The target is an HNH domain-containing protein from Clostridium.

Target sequence: MDNIILFNEIDDIRVTNRKGVAYPQVIVDGYGEIPFPDGPYVPNNSARLRPKFTARYKELFKEWWISQGRPWPEGNVNIHHIKPLSKGGDNSFENLIPLVQPDEHQPFTNWWRSYP

Starting minibinder sequence: QSSGSSSMTKEEALAMARHLRKLAEEQAKKFKSGSVSEEIREYIKRFLKLAREVIKELLKEAAQQ

Predicted complex (target, then binder):
């Protein structure tokens, strides 16, 4: 048997939520892996900023995303806030990423419900 | 009488307008350079047109604060 040194078995320590679930690993074509956002995870900006996340603003983001040379995902797409509005995030385009519902988007929704 | 505290502040509206303006400037450079495909150039044109409208609305909202 070969004595293989398995450095790739040294996993990155991923953040876990209160349910012990590791932060989801999703790779988006033309972008890369969705990062775990820095804290602090306050204040809750949702009431103030969600009304500004309109269909028109989402269309602006979509045009920009594609203009970056990134494909728009096929299927039921939801624009995900990498740092949730309820956890101190905002509507800047660096904080936005298109994800396919439910398989890509729902795991993040569920994860943040129990974090911090 | 009092307006709700949930509206975007002047500083937030100005910051968002600056954010979008920076993105628009970057895309305008790509458009002028000719470094992108015809398909991408069309998306840049649509983005720039809509960005101008959204930036104008943000600046108007900030001025009303």

All structures and outcomes here are computed, so each verdict reflects a predicted interface and not a measured affinity.

Round 1 combines L23W, L50Y and A51G in the starting design, the initial parent. Binder L23 packs against target W64 and F93, binder L50 against target R56, E59 and L60, and binder A51 grazes target L60. The combination is predicted to impair binding. W23 adds a hydrogen bond to target E94, but Y50 makes only glancing contacts, and binder Q27 loses its packing on target W64. Poorer packing at 50 or a helix loosened by glycine could contribute.

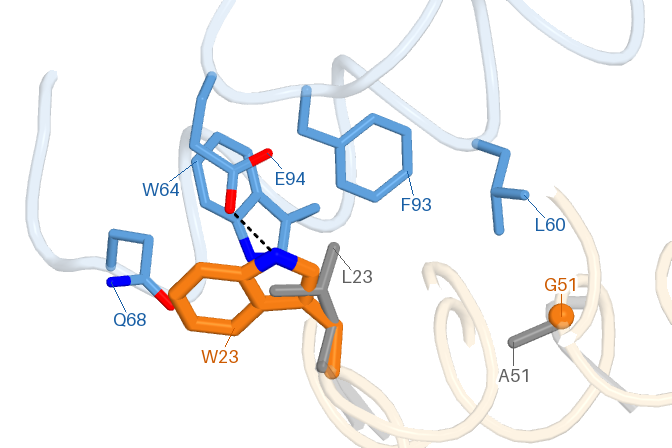
L23W and A51G near target L60, W64, F93 and E94, with old side chains gray, new ones orange and target residues blue. In every panel, a dashed line is a polar contact in that particular model; some don't hold up in repeat predictions, and the text doesn't count them.

Round 2 makes L50I alone, at the second-helix leucine lying against target R56, E59 and L60. The variant scores level with the parent and is not kept. I50 retains target E59 and L60 but lets go of R56, suggesting that this last contact is dispensable.

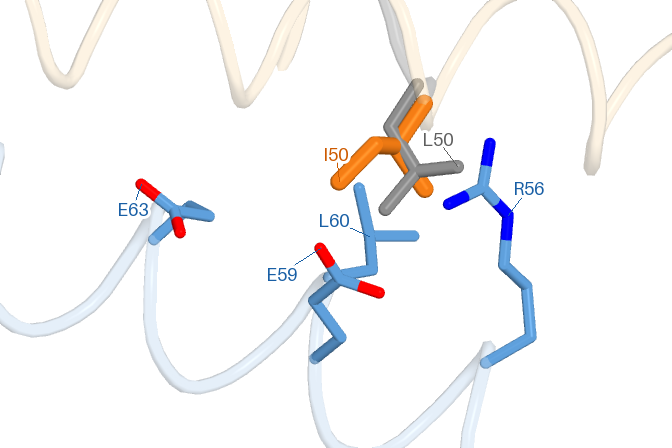
L50I with target R56, E59, L60 and E63.

In round 3 the edit is H19I. Binder H19, in the first helix, packs on target S92 and F93 and hydrogen-bonds to the F93 backbone and to E94. The edit is predicted to impair binding severely. I19 has no lasting contact with the target, and binder L20 also loses target F93. Isoleucine cannot replace the ring's hydrogen bonds, which probably anchor the helix to this target loop.

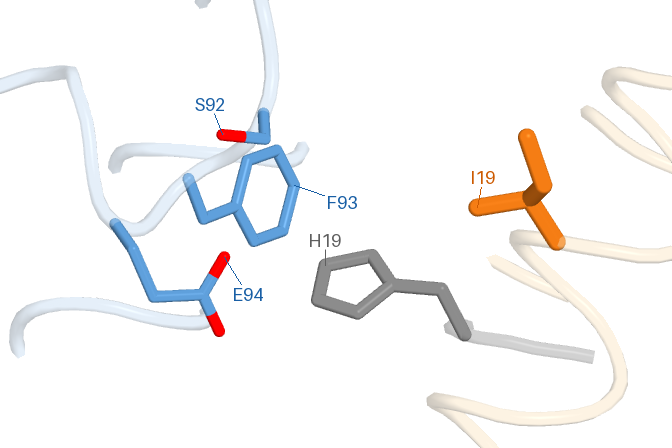
H19I beside target S92, F93 and E94.

Round 4 brings together K30I, F47V and L50F. Binder K30 brushes target Q68, binder F47 rests on target L60, E63 and W64, and binder L50 meets target R56, E59 and L60. This design scores far below the parent. I30 makes no stable contact, V47 loses target L60, and F50 trades target R56 for E63. Valine may underfill the hydrophobic site at 47, although the edits cannot be separated.

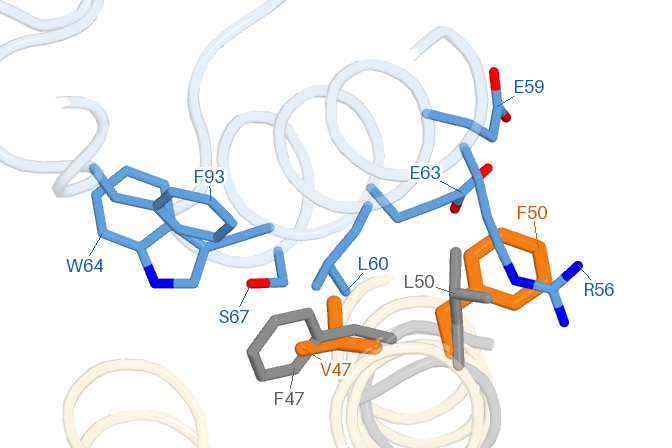
F47V and L50F facing target R56, E59, L60, E63 and W64.

Round 5 tests Y43H, where the binder's second-helix tyrosine packs against target E63, I66 and S67. The edit is predicted to improve binding, and this design becomes the parent. H43 still packs on target I66 and S67 and now hydrogen-bonds to E63. The smaller ring seems to place a donor within reach of the carboxylate while preserving the neighboring packing.

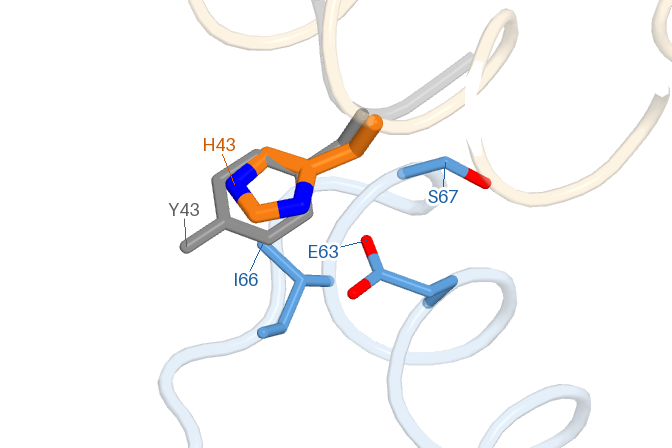
Y43H with target E63, I66 and S67.

Round 6 introduces F47L. In the new parent, binder F47 touches target L60, E63, W64 and F93. Predicted binding is essentially unchanged, so the parent stays. L47 keeps only target L60 and W64, which suggests that a sizable nonpolar side chain covering that pair suffices without an aromatic ring.

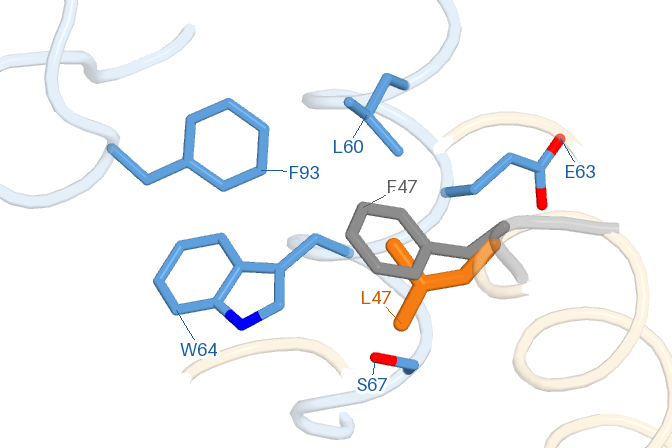
F47L among target L60, E63, W64 and F93.

Round 7 applies F47V, V54W and E57V along the second helix. Besides the contacts of F47, the parent has binder V54 on target L60 and binder E57 just reaching target R56. The variant scores below the parent. W54 adds packing on target Y57, but V47 again loses L60, along with F93, and V57 makes no persistent contact. A short side chain at 47 is a plausible cause, though not an isolated one.

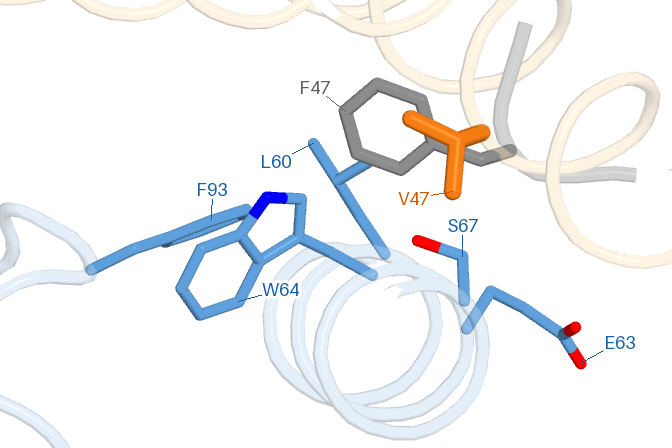
F47V near target L60, E63, W64 and F93.

Round 8 changes the same positions with F47Y, V54N and E57Q, replacing binder residues centered on target L60 and W64, on L60, and near R56, respectively. A large loss of binding is predicted. Y47 and N54 keep their predecessors' partners and Q57 gives up only a marginal contact, so the contacts explain little. Placing a hydroxyl and an amide against a nonpolar surface may carry a desolvation cost.

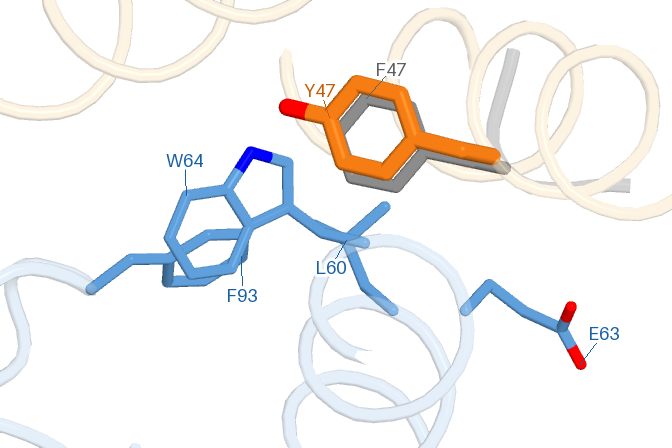
F47Y against target L60, E63, W64 and F93.

Round 9 combines H19V, R46Y and A51E. Binder H19 packs on target S92 and bonds to the F93 backbone, binder R46 lies on target E63, and binder A51 skims target L60. The result scores far below the parent. Y46 packs on target E59 and E63, and E51 remains at the edge of L60, while V19 disengages from the target. The parallel with H19I points to the missing histidine, though the other edits may add to the loss.

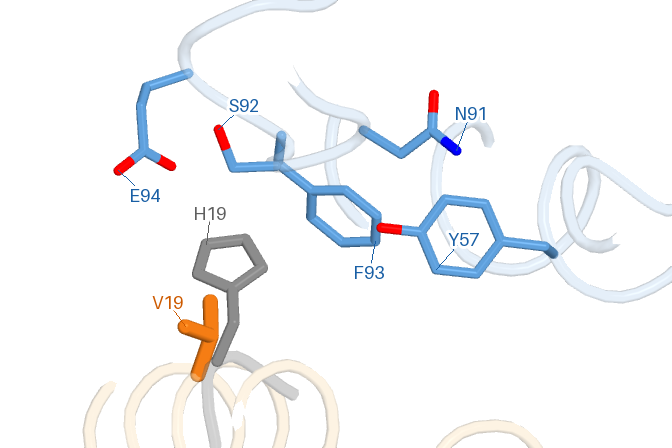
H19V by target N91, S92, F93 and E94.

Round 10 makes F47K, at the binder ring seated among target L60, E63, W64 and F93. It is predicted to impair binding sharply. The complex cannot be modelled with confidence, so no new contacts can be assigned. Burying a charge against leucine and tryptophan is probably too costly, even with target E63 nearby.

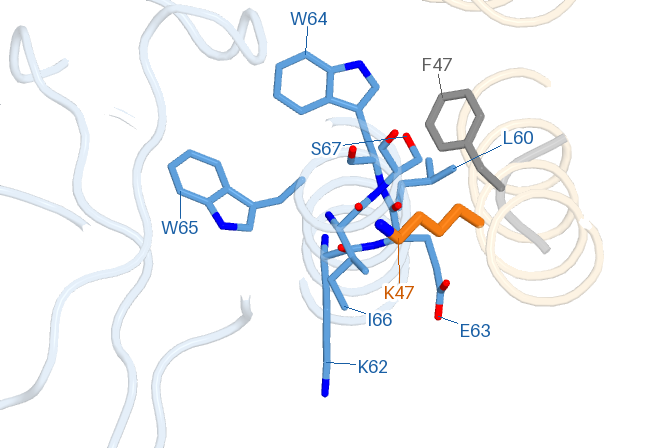
F47K laid onto the parent's pose, near target L60, E63 and W64.

In round 11, K30P replaces a first-helix lysine that in this parent hydrogen-bonds to the backbone of target S67. The variant scores about the same as the parent and is set aside. P30 has no regular target contact, so the bond appears to matter little. Proline usually disrupts helices, but no penalty is evident here.

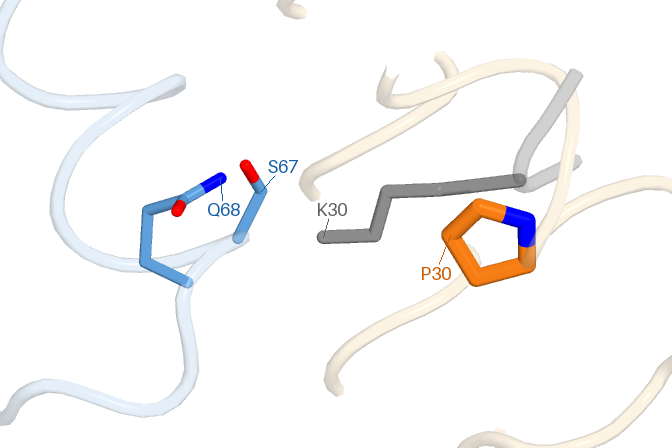
K30P near target S67 and Q68.

Round 12 joins M8L, Q27N and A51V. Binder M8, in a loop, packs on target L49; binder Q27 packs on target W64 and hydrogen-bonds to S67; and binder A51 lightly touches target L60. Together they leave predicted binding about where it was, and none is carried forward. N27 leaves target W64 but bonds to both S67 and Q68, and binder K30 also bonds to Q68. V51 packs on target L60, while L8 only brushes target R48. Gains and losses may cancel.

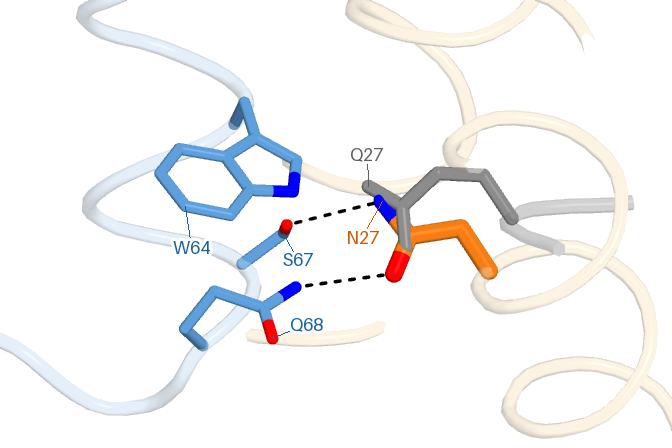
Q27N with target W64, S67 and Q68.

Round 13 tests F47H, L50F and E61D. Binder F47 covers target L60, E63, W64 and F93, binder L50 lies on target E59 and L60, and binder E61 forms a salt bridge with target K52. These edits are predicted to impair binding greatly. Most contacts survive, including the salt bridge, although H47 loses target F93 and F50 adds E63. A polar ring at 47 or crowding at 50 could be responsible.

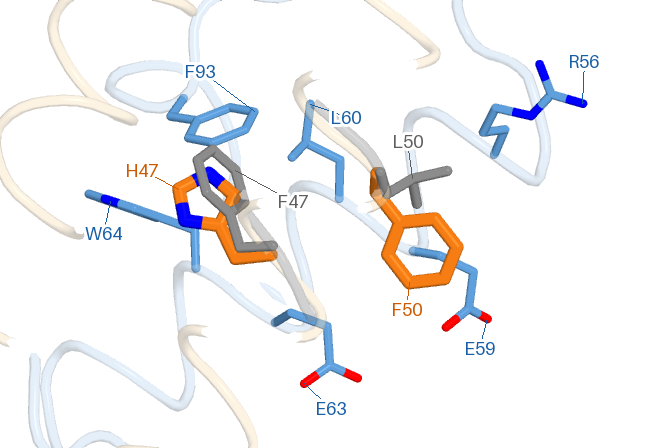
F47H and L50F among target E59, L60, E63, W64 and F93.

Round 14 makes K30R, again at the binder lysine bonded to the backbone of target S67. No appreciable change in binding is predicted, and the parent is retained. R30 makes the same bond. Together with K30P, this suggests a permissive position.

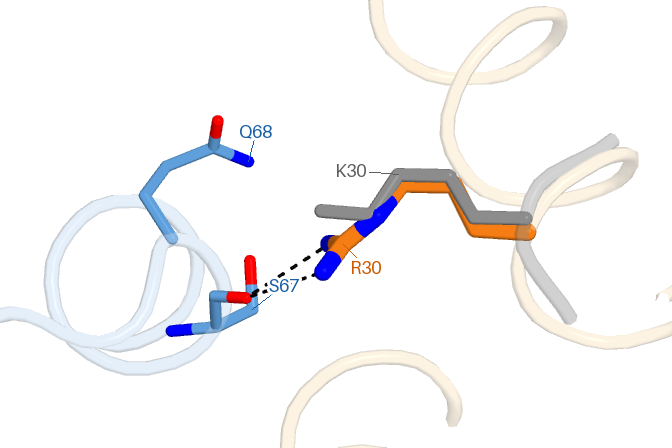
K30R beside target S67 and Q68.

Round 15 introduces Q27F, where the binder glutamine packs on target W64 and hydrogen-bonds to S67. This variant scores below the parent. F27 packs against target W64, S67 and Q68 but cannot form the hydrogen bond, and binder H43 loses its contact with S67. This polar end of the target helix appears to suit an amide better than a bulky nonpolar ring.

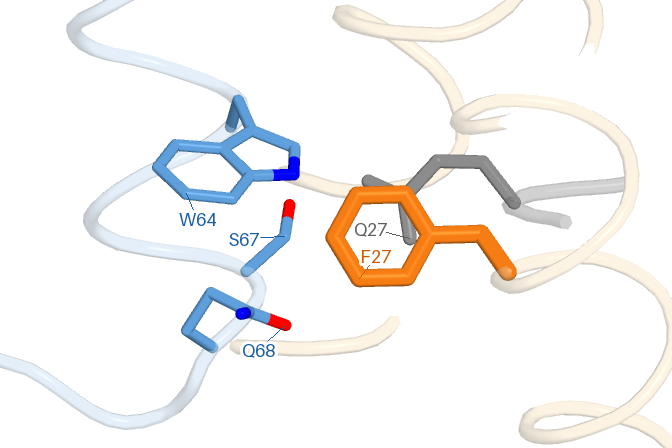
Q27F against target W64, S67 and Q68.

Round 16 combines M16L, E25R and Q27N in the first helix. Binder M16 packs on target Y57 and N91, binder E25 has no steady partner on the target, and binder Q27 meets target W64 and S67. The variant scores above the parent and replaces it. L16 keeps target Y57, R25 stays off the interface, and N27 bonds to target S67 and Q68. Binder K30 also gains a bond to target Q68, and binder V54 packs on target Y57. Because the same bonds at 27 and 30 accompany no gain in round 12, the improvement cannot be assigned to Q27N alone.

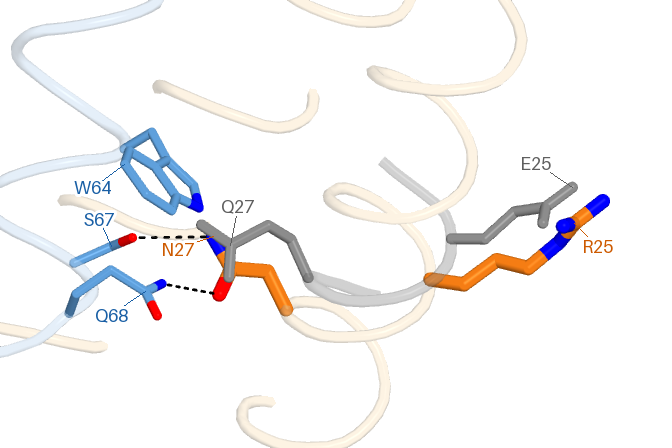
Q27N and E25R, with target W64, S67 and Q68.

The best design overall is that of round 16, carrying M16L, E25R, Q27N and Y43H. It scores far above the starting design, and its interface is predicted with confidence.

Final sequence: QSSGSSSMTKEEALALARHLRKLARENAKKFKSGSVSEEIREHIKRFLKLAREVIKELLKEAAQQ

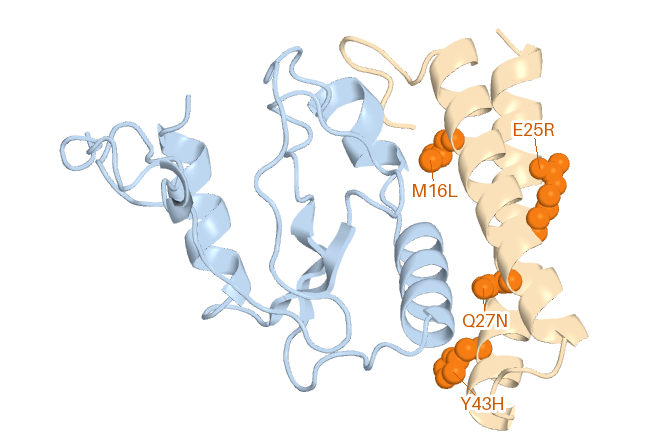
The final complex, with the target pale blue, the binder pale orange and side chains that differ from the start as orange spheres.

Against this target, the predictions favor a nonpolar center bordered by hydrogen bonds. Binder L16, L20, L23, F47, L50 and V54 cover the patch formed by target Y57, L60, W64 and F93. Position 47 does best with phenylalanine or leucine. Lysine there is strongly disfavored, and valine, tyrosine and histidine appear only in combinations that score lower. Position 50 accepts leucine or isoleucine, whereas every design with an aromatic residue there scores lower, though always with other edits present.

Around this center, the predictions favor histidine at binder 19 to bond to the target F93 backbone, histidine at 43 to bond to target E63, and glutamine or asparagine at 27 to bond to target S67. Aliphatic replacements at 19 and phenylalanine at 27 are best avoided, while position 30 is tolerant. Binder E12, E57 and E61 form modelled salt bridges with target R48, R56 and K52, respectively, although no round isolates their contribution.